Client: Which surface of the target does this binder cover? The target is an acyl carrier protein from the PVC group of bacteria, and the binder is a 63-residue minibinder.

Target: MATSEEVFEKVQETLVDALGVDDDEVTREATLIGDLGAESIDFLDIIFRLEKNFDIKIPRGELFPENLAAADSGFVEDGVVTDKGIAELRARMPHADVDSFADDPKVENIQELFTVDMICKFLESKVNG

Starting binder: PSNLSEKERLMMLVYDFMEMIIKAQDSGDDEEYKKLVEEYREEVDDKEVIPYVLFFFIFLLSQ

Consultant: It covers a largely hydrophobic face, including target I41, F43, L44 and F114, and the loop around target F64. Binder helices 1 and 3 make most of the contacts. All structures and binding effects here are computed, not measured.

Client: What does E19→M/F59→Q do?

Consultant: The mutant is predicted to bind more tightly and becomes the current lead. In helix 1, binder E19 lies against target F64, while methionine finds no stable partner. In helix 3, binder F59 rests on target L63, N67 and R92, while glutamine only grazes the site. Removing a charge beside an aromatic ring may help, but neither swap can be credited alone.

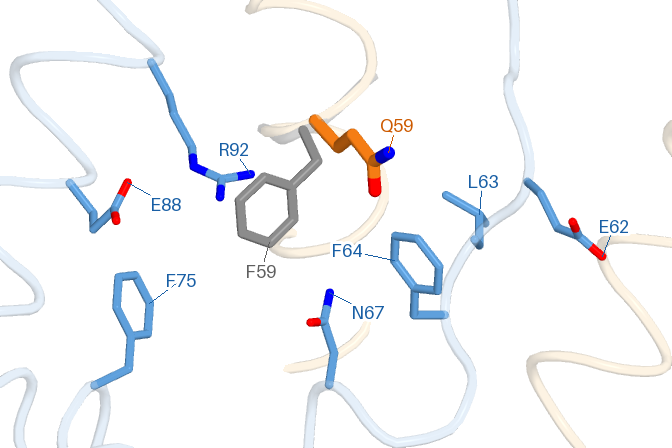
Binder F59→Q near target L63, F64, N67 and R92, with the old side chain gray, the new one orange and target residues blue. Here and below, any dashes link polar atoms that lie close in one sampled model; the text follows the consensus of the predictions, so the two can differ.

Client: And Q25→H on top of that?

Consultant: The modelled interaction gets stronger, so this is now the current lead. Binder position 25 gives up a hydrogen bond to the target L44 backbone but stays against target F48. Binder Y33 also reaches F48, and binder D26 gains a salt bridge to target K57. A ring may suit this aromatic patch, though the gain could come from those neighbors.

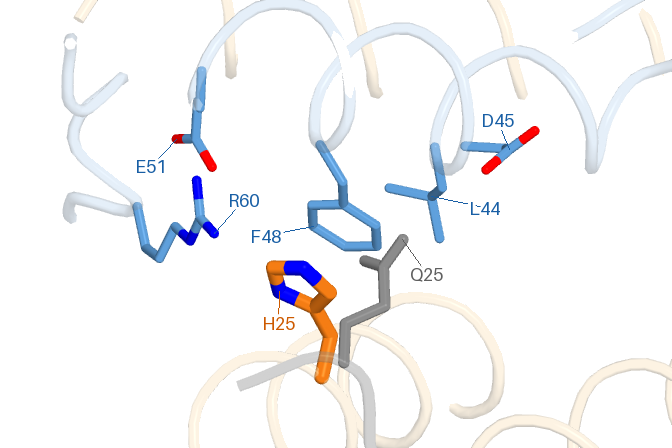
Binder Q25→H near target L44 and F48.

Client: What about D26→W?

Consultant: It is predicted to weaken binding, so aspartate stays. Binder D26 forms salt bridges with target K57 and R60. Tryptophan leans on R60 but offers no charge to pair with either.

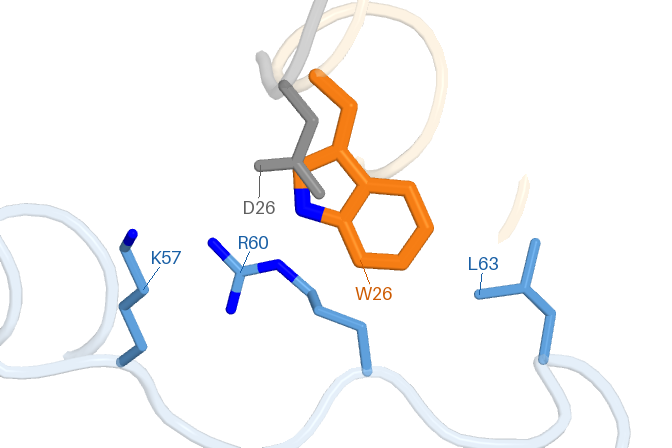
Binder D26→W beside target K57 and R60.

Client: And Q63→Y, at the binder's C-terminus?

Consultant: This mutant is predicted to bind worse than the current lead. Glutamine touches target P59 and G61 and hydrogen-bonds to the target E62 backbone. Tyrosine moves to target F122 and K126, apparently a poor exchange for that hold on the loop.

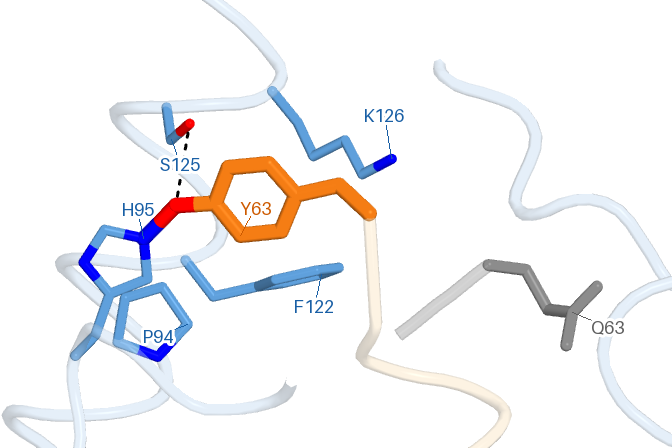
Binder Q63→Y near target F122 and K126, with the old binder laid onto the new pose.

Client: How does D26→I fare?

Consultant: The modelled interaction gets weaker. Like tryptophan, isoleucine touches target R60 but forfeits the salt bridges. Together they suggest that this basic patch wants negative charge more than hydrophobic contact.

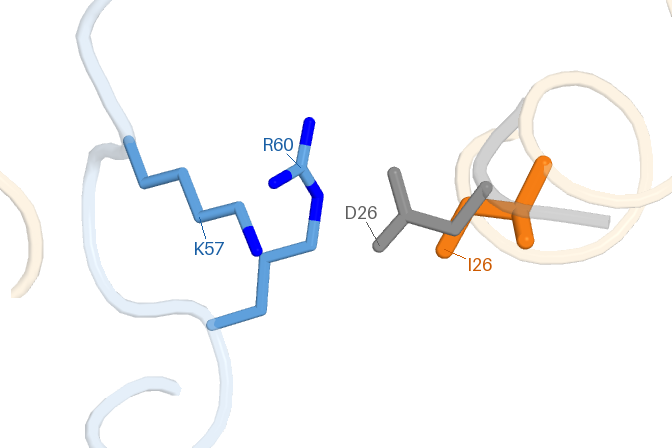
Binder D26→I beside target K57 and R60.

Client: What happens with I22→L/L61→F?

Consultant: The pair is predicted to impair binding and is dropped. Binder position 22 keeps target L44 and R60 and adds F48. Binder position 61 extends from target F122 to I47, F114 and M118. Contacts grow, so they don't explain the result.

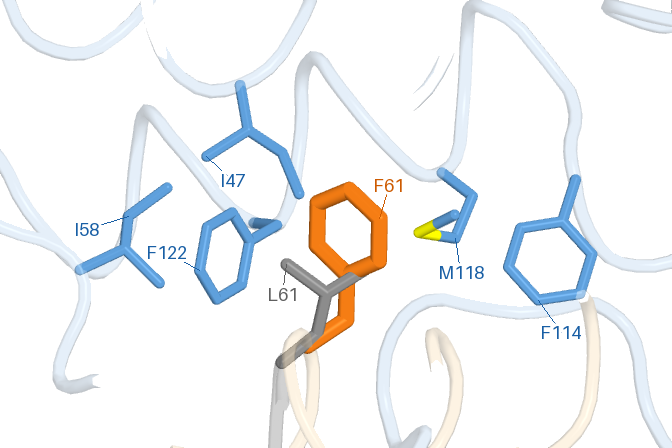
Binder L61→F among target I47, F114, M118 and F122.

Client: And D16→S/Q59→F?

Consultant: That mutant is predicted to bind more weakly. Binder position 16 has no lasting target contact either way. In the current lead, binder Q59 touches target L63 and hydrogen-bonds to the target F64 backbone. Phenylalanine meets target L68 and R92 instead and cannot make that bond, a plausible cause, though the swaps aren't separated.

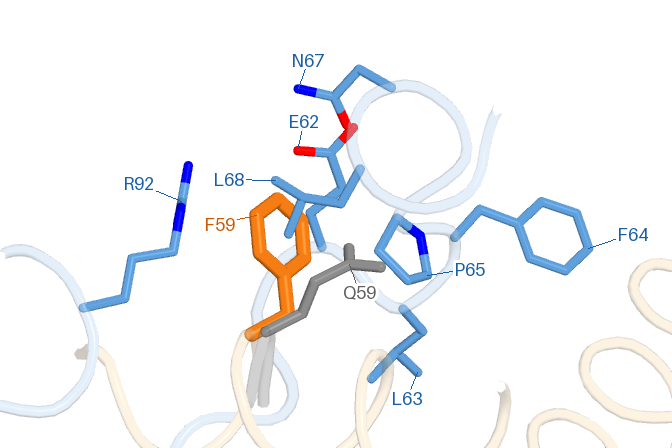
Binder Q59→F near target L63, F64, L68 and R92.

Client: What does E8→D do?

Consultant: Predicted binding is about the same, and the current lead stands. Both side chains are acidic, and neither engages the target steadily from this spot in helix 1.

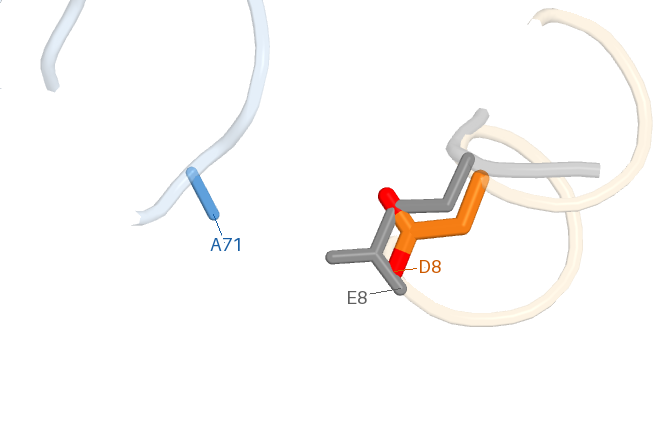
Binder E8→D with target A71.

Client: How about V37→Q/F55→K?

Consultant: It is predicted to bind worse. Binder V37, in helix 2, sits on target I41, which glutamine only brushes. Binder F55 nestles against target L68, A69 and I110, whereas lysine reaches just target F75. Both swaps put polar groups at hydrophobic contacts, so either could be responsible.

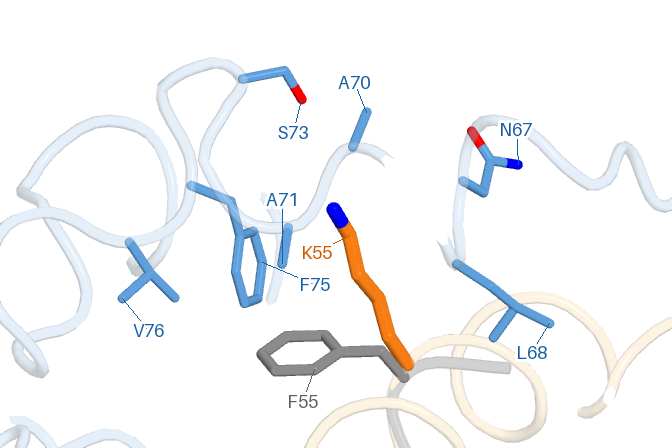
Binder F55→K near target L68 and F75.

Client: And Y52→M/L61→W?

Consultant: Together they are predicted to weaken binding. Binder Y52 skims target N67 and A69, and methionine loses even that. Tryptophan spreads from target F122 to F114, M118 and I119, while binder M12 and Y15 lose contacts with the target loop. Its bulk may unsettle the fit, but it isn't tested alone.

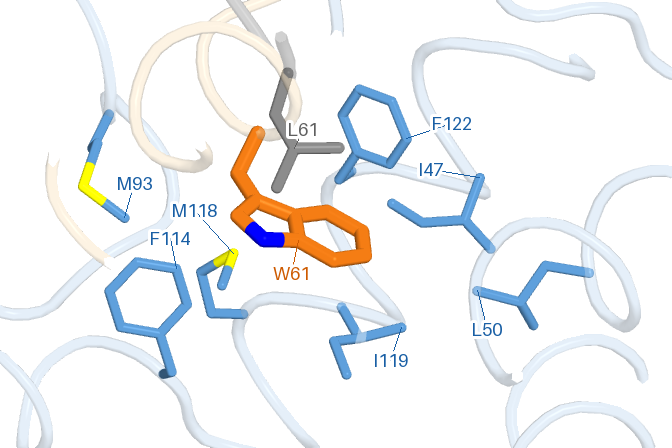
Binder L61→W among target F114, M118, I119 and F122.

Client: What about M12→G/L61→Y?

Consultant: The modelled interaction gets weaker. Binder M12 rests on target P65; glycine has no side chain to do so and tends to destabilize helices. Tyrosine hardly reaches target F122, leucine's partner. Either loss could matter.

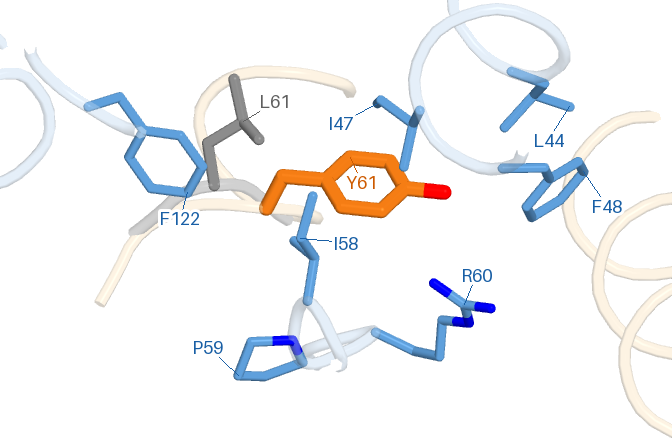
Binder L61→Y near target I47 and F122.

Client: And Q59→R/Q63→W?

Consultant: This mutant is predicted to bind more weakly than the current lead. Arginine makes only glancing contacts, and tryptophan settles against target R92, M93, M118 and F122. The glutamines' hydrogen bonds to the target F64 and E62 backbone both disappear, and the new packing seems not to compensate.

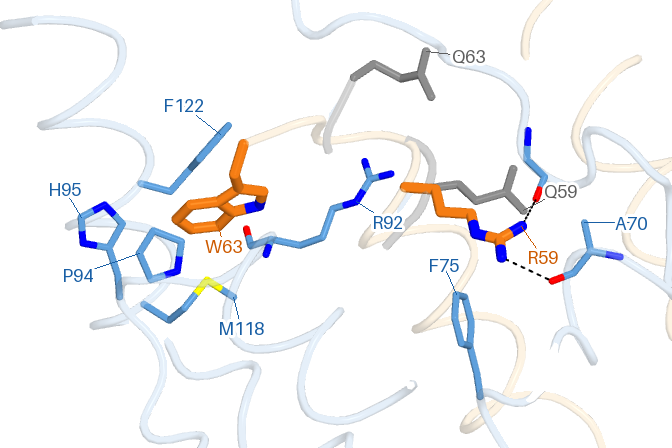
Binder Q59→R/Q63→W near target L63, R92, M118 and F122, with the old binder laid onto the new pose.

Client: What does M11→A do?

Consultant: It is predicted to improve binding and becomes the current lead. Binder M11, in helix 1, only skirts target P65 and N67, whereas alanine sits against N67. Binder F55 also picks up target F75. A short side chain may let the helix lie closer to the loop.

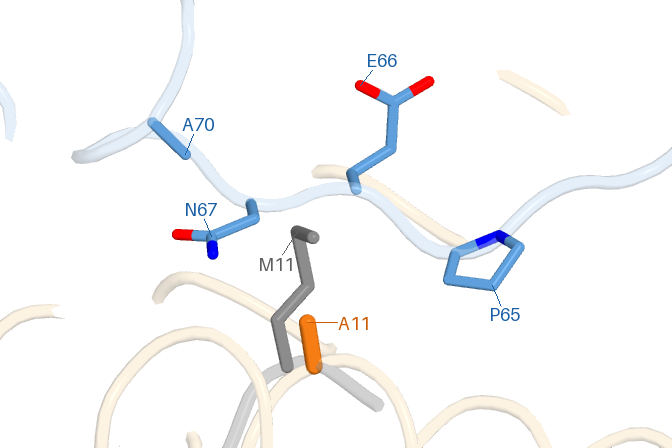
Binder M11→A beside target P65 and N67.

Client: And A11→D from there?

Consultant: Predicted binding is essentially unchanged, so alanine stays. Aspartate touches target P65 and hydrogen-bonds to the backbone and side chain of target N67, but binder F55 loses target F75. That loss, or the cost of stripping water from a charge, may cancel the new bonds.

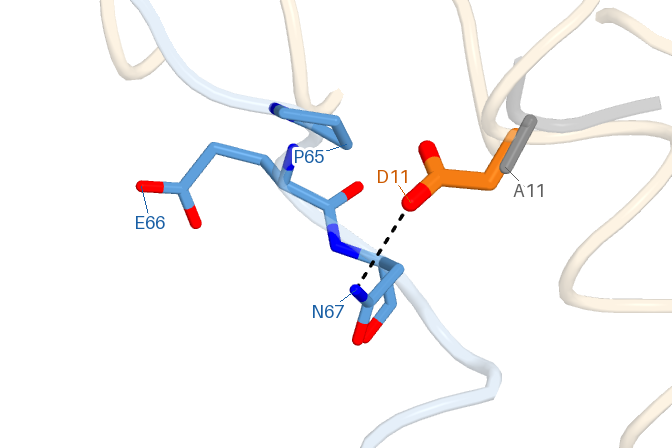
Binder A11→D beside target P65 and N67.

Client: How does L61→K fare?

Consultant: It is predicted to bind far worse. Lysine scarcely meets target F122, the binder shifts position, and binder M12, Y15 and M19 lose contacts with the target loop. This hydrophobic pocket probably tolerates a charge poorly.

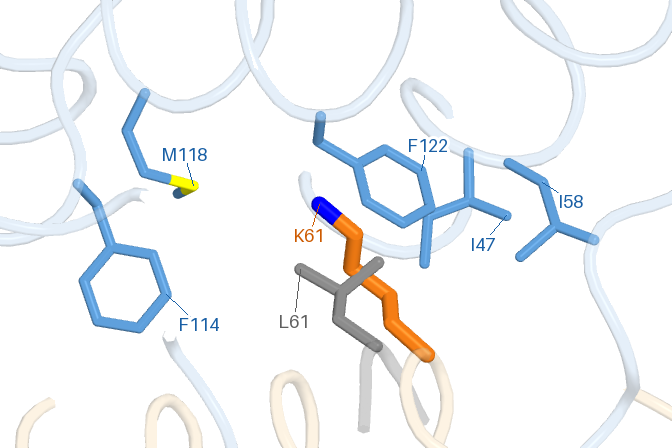
Binder L61→K near target I47, F114, M118 and F122.

Client: And Y33→W/I58→P?

Consultant: The modelled interaction gets much weaker, and the binder sits differently. Binder position 33 keeps its contact with target F48. Binder I58 lies against target R92, M93 and F114, while proline touches only target N67. Proline lacks the backbone NH that helix 3 needs, making it the likelier cause, though it isn't isolated.

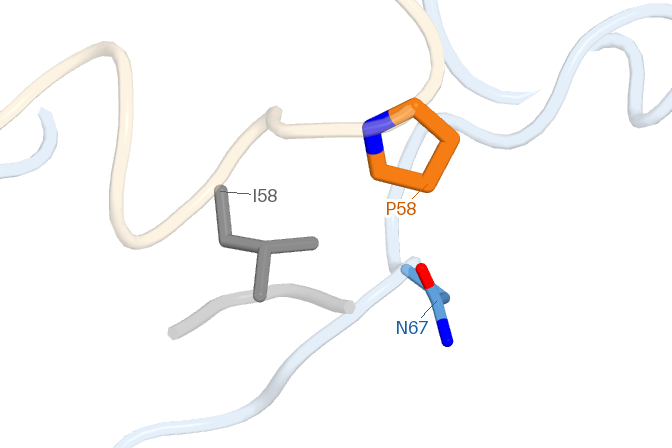
Binder I58→P with target N67, the old binder laid onto the new pose.

Client: Which design comes out best overall?

Consultant: The one carrying M11→A/E19→M/Q25→H/F59→Q. It is predicted to bind far more tightly than the start, and its modelled interface is confident.

Final binder: PSNLSEKERLAMLVYDFMMMIIKAHDSGDDEEYKKLVEEYREEVDDKEVIPYVLFFFIQLLSQ

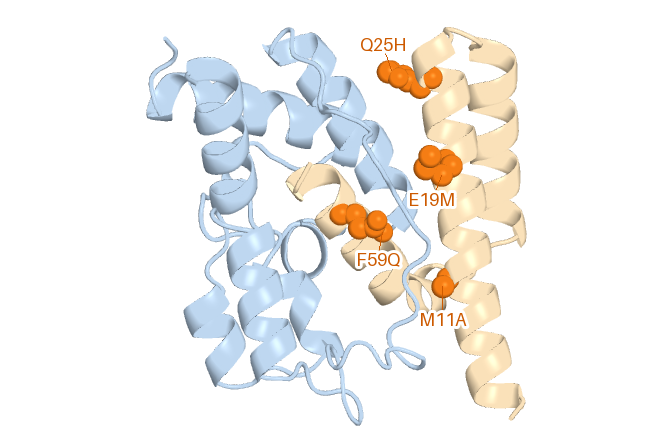
The final complex, with the target pale blue, the binder pale orange and side chains that differ from the start as orange spheres.

Client: So what does this target want from a binder?

Consultant: The predictions favor a hydrophobic center, with binder L54, F55, F57 and I58 covering target F43, I110, F114 and their neighbors, and leucine at binder 61 against target F122. Binder M18, I21 and I22 cover target L44, and binder H25 meets target F48. The positions among these that are never varied are supported only by their contacts.

Around that center, they favor an acid at binder 26 for target K57 and R60, and a small residue at binder 11 beside target N67. Binder Y15, Q59 and Q63 hold the target loop through backbone hydrogen bonds.

They disfavor lysine at binder 61, hydrophobic replacements at 26 and a large ring at 63. Less certainly, since the evidence comes from paired swaps, they disfavor aromatics at binder 61, polar residues at 37 and 55, glycine at 12 and proline within helix 3.